Side-chain edits in a minibinder against a Staphylococcus aureus phosphatase

The target is the nucleoside triphosphate/diphosphate phosphatase of Staphylococcus aureus.

Target sequence: MVRESIPKEGENIKIQSYKHDGKIHRVWSETTILKGTDHVVIGGNDHTLVTESDGRTWITREPAIVYFHSEYWFNVICMFREDGIYYYCNLSSPFVCDEEALKYIDYDLDIKVYPNGKYHLLDEDEYEQHMNQMNYPHDIDIILRRNVDILQQWIEQKKGPFAPDFIKVWKERYKKIRQY

Starting binder sequence: LDDIQLLGFYKLLRYKVKDIPNVDVFYRLIKEGIEIFFFHNGEQVVKVFMDRDGKVKVEPKEGSELAKYIVERAFS

Modelled complex:
């Protein structure tokens, strides 16, 4: 009987996102693990190579803290830009981690949170198109819509990755681990 | 079906039963598909198998009301 691996603090891992049909969607080449538990994985990256589904590559420009939860159907990227902190929240399957990568299925819907706290649900048209094209199970649609509501509540309540102390703590830990 | 799609199915079933007390869900990927095991207090009470064509086989422990409940929740 095999259980999911838990990534170790200080380990550099790859993050691989997929679409529901099993095709690779986007890959981040290197992320440093800051916290790894049964329930939460927190990582940091900066200037990491990103590979898109069509093979095109680019390099990230900002430090980011990434947050994964084993039970919630979203993940959160906190990006530190000159004009403030942005959050990019992906509606997704919960992650699995193995010897190759931390992996999840991207379900199209995103929430973008601006430094002023405003947020927008994005890509609803793409979600509807992909749901029909890839035949998402009705149960997955129900779960994703519920998790949109949960994610919005977390944003409004400044819970989890949206808490000011979260950002302060993990940004500093990432800075320190990079120095040594 | 690739491994990531089979793991997605595992995550769906795990979500469906997350509120049942003292139930732990484990998996094993094999060449033919994914085996998913539901334990209650350390005893296996349900096994689910999905092959790479997406066909599902469900094996609840005979005579277990909990196993029936877990199956109902997992596939509701």
């Amino acid at each position: 009987m095999v259980r999911e691996s838990i990534p170790k603090e200080g380990e550099n891992i790859k993050i691989q996102s997929y679409k529901h049909d099993g095709k690779i969607h986007r890959v981040w080449s290197e992320t440093t693990i800051l916290k790894g538990t049964d329930h939460v994985v927190i990582g940091g990256n900066d200037h990491t190579l990103v590979t898109e589904s069509d093979g095109r590559t680019w390099i990230t420009r900002e430090p980011a803290i990434v947050y994964f939860h084993s039970e919630y159907w979203f993940n959160v990227i906190c990006m530190f830009r000159e004009d403030g902190i942005y959050y990019y929240c992906n509606l997704s399957s919960p992650f699995v981690c193995d010897e190759e990568a931390l992996k999840y299925i991207d379900y199209d819907l995103d929430i973008k949170v601006y430094p002023n706290g405003k947020y927008h649900l994005l890509d609803e048209d793409e979600y509807e198109q992909h749901m029909n094209q890839m035949n998402y199970p009705h149960d997955i649609d129900i779960i994703l819509r519920r998790n949109v509501d949960i994610l919005q509540q977390w944003i409004e309540q400044k819970k989890g990755p949206f808490a000011p102390d979260f950002i302060k703590v993990w940004k500093e830990r990432y800075k320190k681990i990079r120095q040594y | 079906l690739d491994d990531i799609q089979l793991l997605g199915f595992y995550k769906l079933l795990r979500y469906k039963v997350k509120d049942i007390p003292n139930v732990d869900v484990f998996y094993r990927l094999i060449k033919e598909g994914i085996e998913i095991f539901f334990f209650h207090n350390g005893e296996q009470v349900v096994k689910v198998f999905m092959d790479r064509d997406g066909k599902v086989k469900v094996e609840p422990k005979e005579g277990s009301e909990l196993a029936k409940y877990i199956v109902e929740r997992a596939f509701s």

All structures and binding outcomes described here are computed predictions rather than measurements.

The first step makes L7E in the binder's first helix, where L7 rests against target V96. The edit is predicted to diminish binding, so the starting design remains the current lead. The variant cannot be placed reliably, but a charged carboxylate is probably a poor partner for a nonpolar valine.

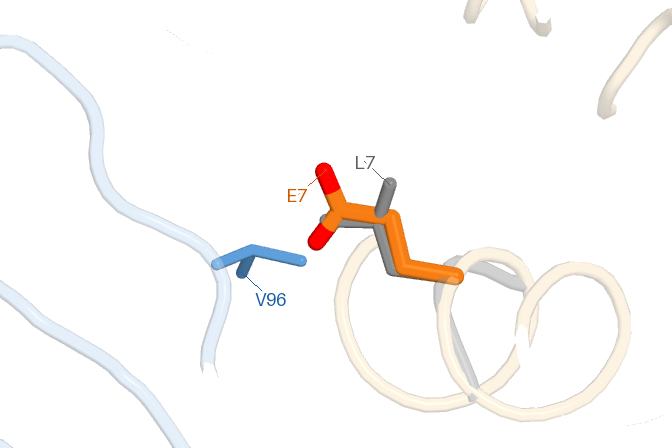
L7E beside target V96, with the old side chain in gray, the new one in orange and the target in blue. In every panel, a dashed line is a polar contact in that particular model; the text goes by what most predictions agree on, which may be fewer bonds.

Y15E, on the same helix, replaces a tyrosine that lies against target W73 and I143 and hydrogen bonds to target R146. Predicted binding is greatly diminished, and no dependable complex emerges. Glutamate could in principle pair with the arginine, but it likely cannot replace the ring's nonpolar packing.

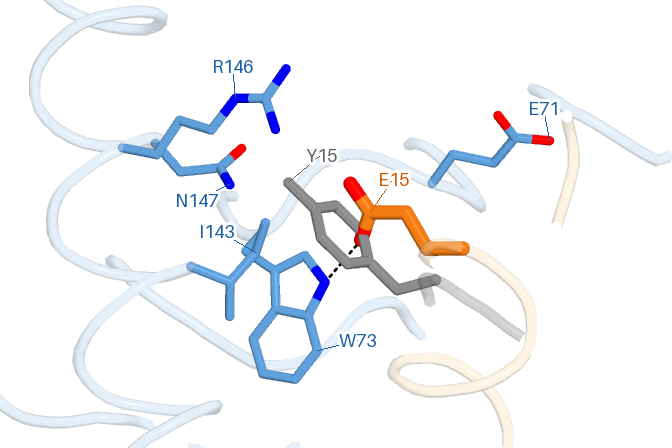
Y15E with target E71, W73, I143, R146 and N147.

L12E alters the binder leucine that contacts I140 in a target helix. This step is predicted to diminish binding sharply. The new contacts are uncertain, though the cost of burying a charge beside isoleucine is a plausible cause.

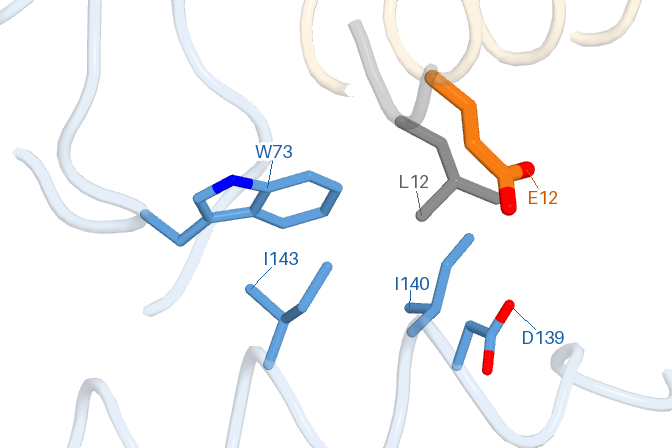
L12E with target W73, D139, I140 and I143.

K11R changes a first-helix lysine that forms a salt bridge with target E4, touches target P94 and hydrogen bonds to the backbone of target F95. Modelled binding is much diminished, with no trustworthy placement. Since the charge is preserved, the larger guanidinium group may simply not fit.

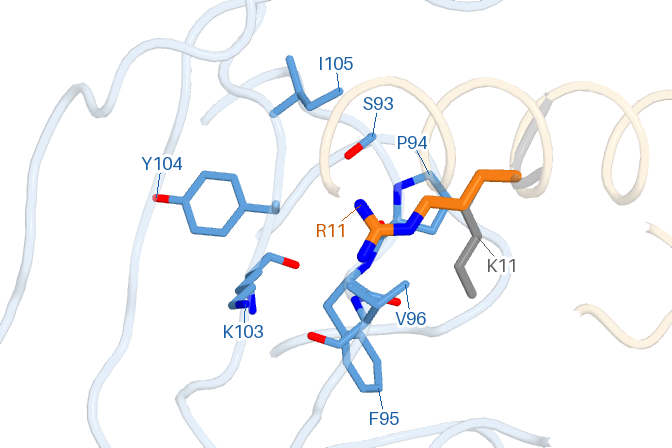
K11R laid onto the earlier design's pose, near target P94, F95, V96 and their neighbors.

Y27R falls in the binder's first strand, where Y27 makes a backbone hydrogen bond with target V2 and leans on target E4. The edit is predicted to diminish binding severely. The arginine's position is unresolved, and the contacts do not explain the size of the loss.

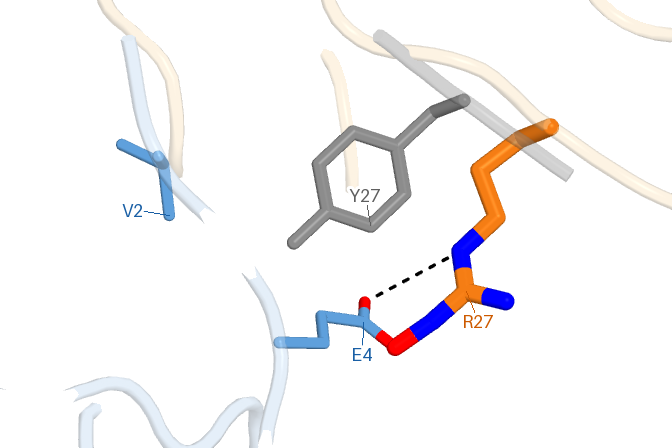
Y27R with target V2 and E4.

L7A shortens the binder side chain that covers target V96. Binding is expected to diminish, and the binding geometry becomes uncertain. Alanine adds no charge, which suggests that this position needs enough nonpolar bulk to cover the valine.

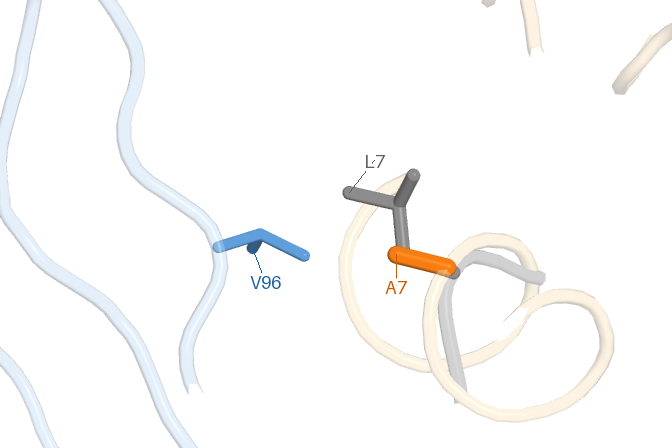
L7A beside target V96.

S76R changes the binder's C-terminal residue, which only grazes target D139. Predicted binding is essentially unchanged, and the starting design is still the current lead. Arginine also just brushes the aspartate, apparently too loosely for the opposite charges to help.

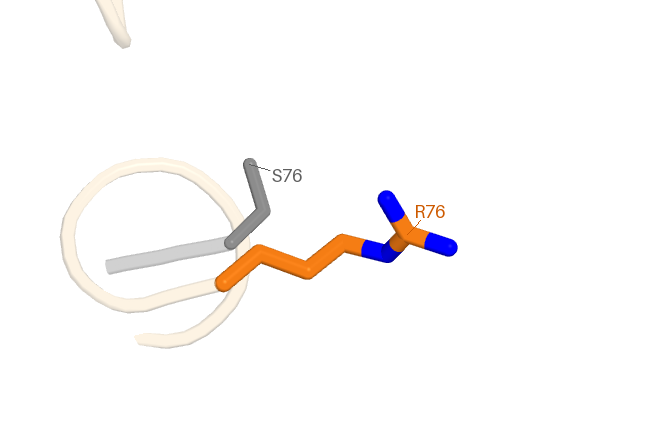
S76R, with no target residue close enough to be drawn.

D2K reverses a charge in the binder's N-terminal loop, where D2 has only marginal contact with target G22. The edit is predicted to boost binding greatly, and the variant becomes the current lead. K2 settles against that glycine, and binder K11 gains contact with target V96. Lysine's longer aliphatic chain may reach the target loop more easily, and the change of charge may also contribute.

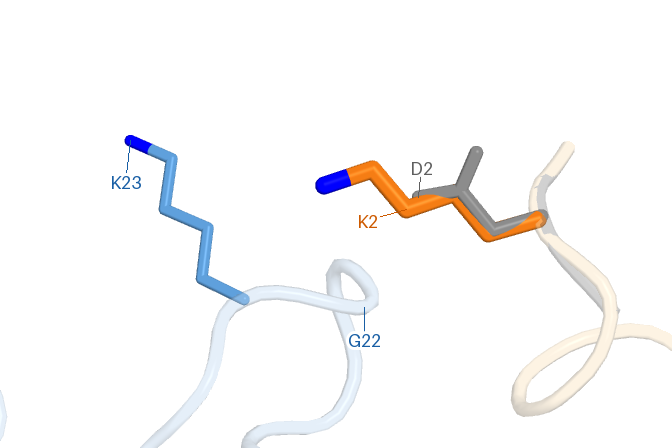
D2K with target G22 and K23.

With D2K carried forward, I4L swaps in an isomer at a first-helix position nestled among target Y18, G22 and I105. Computed binding is strongly diminished, and the variant has no well-defined placement. Size and hydrophobicity hardly change, so the site probably depends on isoleucine's beta-branched shape.

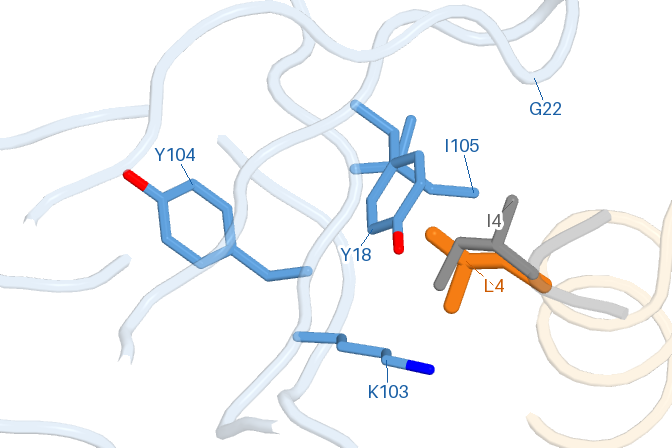
I4L with target Y18, G22, K103, Y104 and I105.

Y27V edits a binder tyrosine that, in the current lead, only skims target M1 through E4 and V96. Predicted binding holds about level, and the edit is not kept. Valine makes no lasting target contact, and binder K11 loses its contact with target V96. The ring seems dispensable here, so the Y27R result may reflect arginine itself or the strand's closer engagement in the starting design.

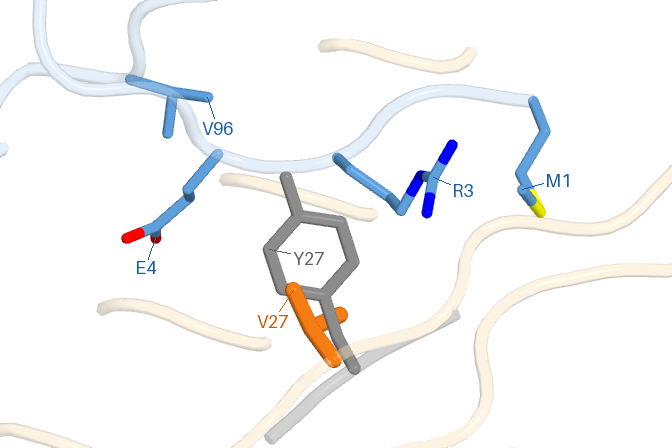
Y27V with target M1, R3, E4 and V96.

Q5M replaces a first-helix glutamine that hydrogen bonds to the target backbone at H20 and D21 and sits against target D21 and G22. The step is predicted to diminish binding and is set aside. Methionine touches target H20, G22 and I105, but this packing apparently does not make up for the lost hydrogen bonds.

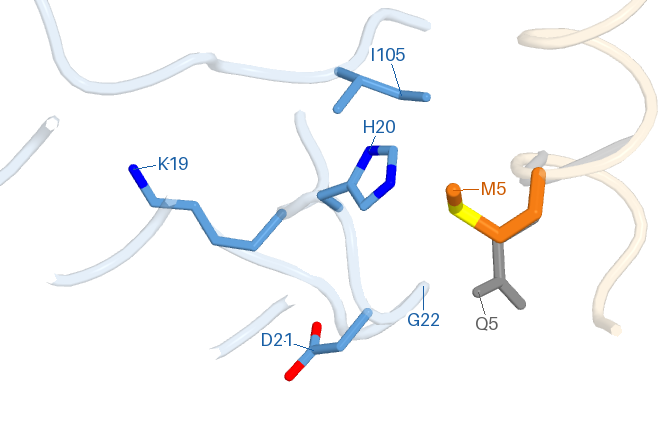
Q5M with target K19, H20, D21, G22 and I105.

Y15D puts aspartate in place of the binder tyrosine that engages target W73, I143 and R146. Binding is predicted to diminish steeply, leaving no reliable arrangement to inspect. As with glutamate, the likely cause is the exchange of an aromatic ring for a charge on a largely nonpolar patch.

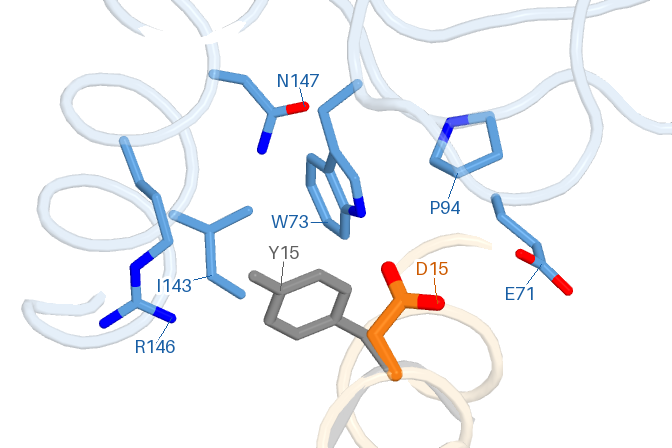
Y15D laid onto the earlier design's pose, near target W73, I143, R146 and their neighbors.

L7Y introduces an aromatic ring where binder L7 meets target V96. This edit is predicted to boost binding and joins D2K in the current lead. Tyrosine keeps the valine contact and extends along the target strand to touch and hydrogen bond with D98, which probably accounts for the gain. Elsewhere, binder I4 adds contacts with target K103 and Y104, binder K11 gains a hydrogen bond to the backbone of target S70, and binder L12 loses contact with target I140.

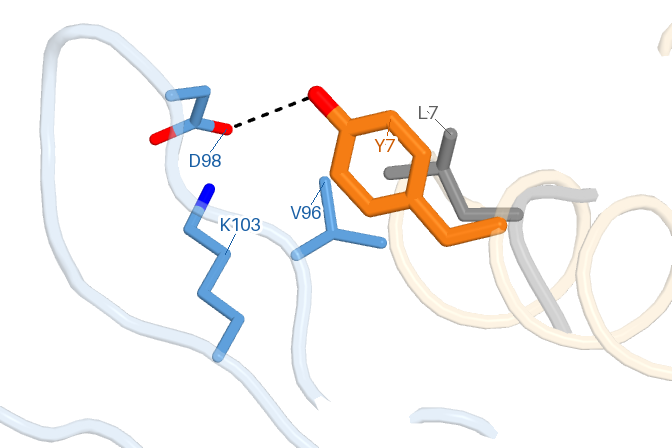
L7Y with target V96, D98 and K103.

Y15E is then applied to the new lead, in which Y15 still contacts target W73 and I143 and hydrogen bonds to target R146. Predicted binding is again greatly diminished, and the complex is poorly defined. The gains near the binder's N-terminus do not appear to compensate for losing this tyrosine.

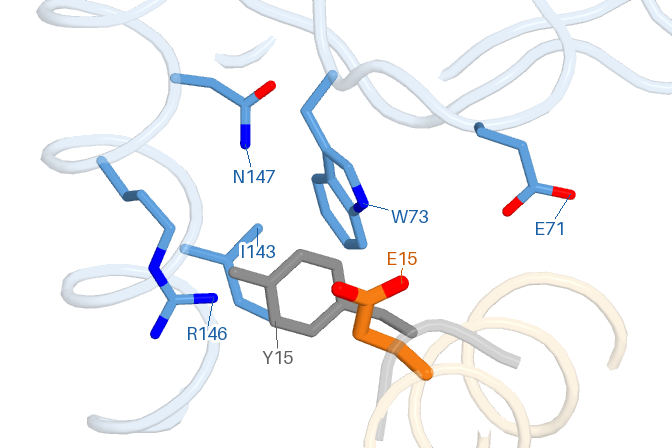
Y15E shown among target E71, W73, I143, R146 and N147.

R28K exchanges basic residues in the binder's first strand, where R28 lies against target V2. Modelled binding stays about the same, and the current lead keeps arginine. Lysine has no persistent target contact, suggesting that the contact with V2 contributes little.

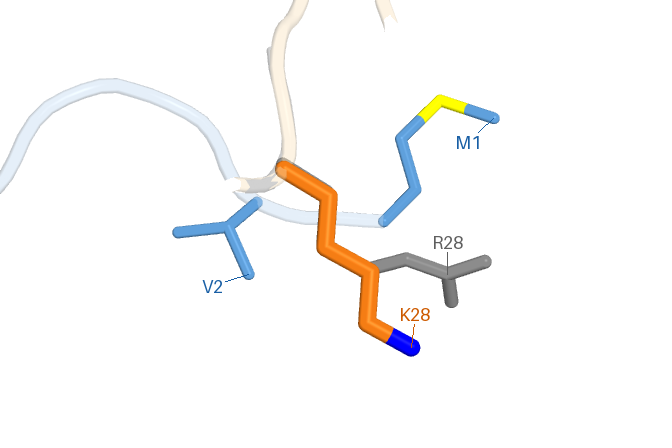
R28K with target M1 and V2.

K11Q neutralizes a binder lysine whose target partners are now E4 through a salt bridge, the S70 and F95 backbones through hydrogen bonds, and P94 and V96 through packing. The edit is predicted to boost binding and enters the current lead. Glutamine fits against target W73 and P94 and hydrogen bonds to the target backbone at P94 and F95, while binder R14 takes over the bond to target S70. Binder Y10 loses its contacts with target E4, and binder Y7 keeps only its hydrogen bond with target D98. Taken with K11R, this suggests that a compact neutral amide suits the site better than a long cation, even at the cost of a salt bridge.

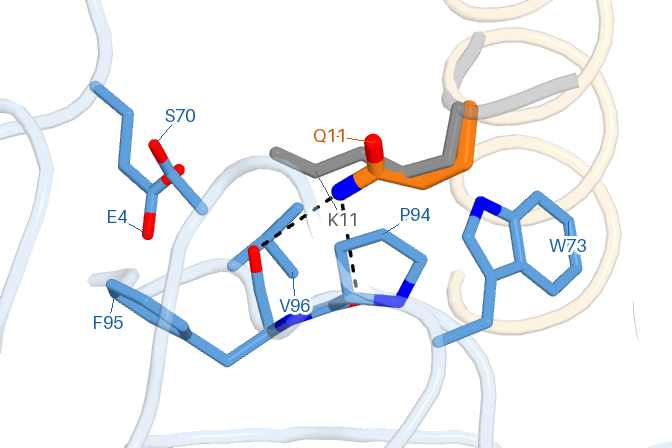
K11Q with target E4, S70, W73, P94, F95 and V96.

Y7E replaces the binder tyrosine that covers target V96 and hydrogen bonds to target D98. Expected binding diminishes, and the current lead stands. Glutamate still reaches the valine but brings a negative charge close to the aspartate, making repulsion a likely cause. Binder I4 also loses contact with target K103 and Y104, as does binder F39 with target M1.

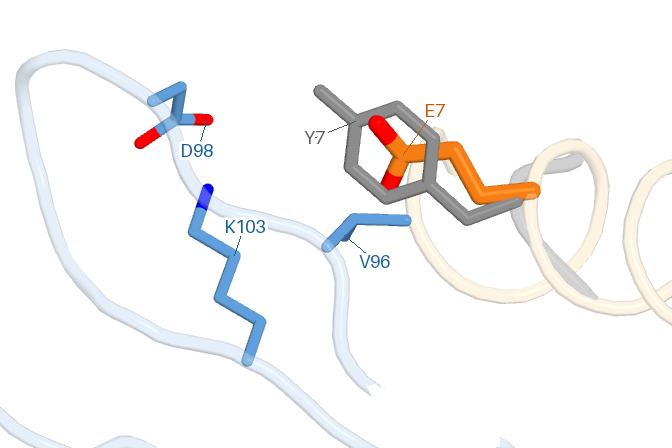
Y7E with target V96, D98 and K103.

The best design in the series is D2K+L7Y+K11Q, a combination predicted to boost binding greatly over the start, with a confidently modelled interface.

Final binder sequence: LKDIQLYGFYQLLRYKVKDIPNVDVFYRLIKEGIEIFFFHNGEQVVKVFMDRDGKVKVEPKEGSELAKYIVERAFS

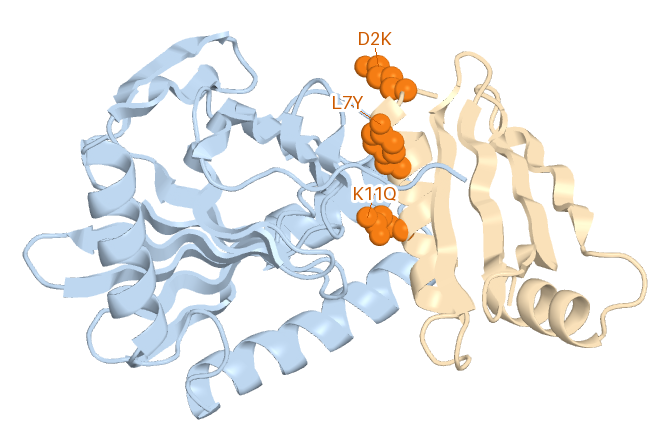
The whole final complex, with the target in pale blue, the binder in pale orange and the D2K+L7Y+K11Q side chains as orange spheres.

The predictions favor an interface carried mainly by the binder's first helix and the loop before it. Near the N-terminus, they favor lysine at position 2 against target G22, isoleucine at 4 against target Y18 and I105, and glutamine at 5 to hydrogen bond with the target's loop backbone. Position 7 does best with a tyrosine spanning target V96 and D98, and position 11 with a neutral amide that bonds to the target backbone at P94 and F95. Farther along, the preference is for a nonpolar leucine at 12 against target I140, and for tyrosine at 15 against target W73, I143 and R146. Binder R14 and K16 form salt bridges with target E71 and D139, and binder F26, F37 and F39 contact target M1, but these positions are untested.

The predictions disfavor acidic residues at binder positions 7, 12 and 15, alanine at 7, methionine at 5 and arginine at 27. Even the conservative edits I4L and K11R carry large predicted penalties, whereas Y27V, R28K and S76R make little difference.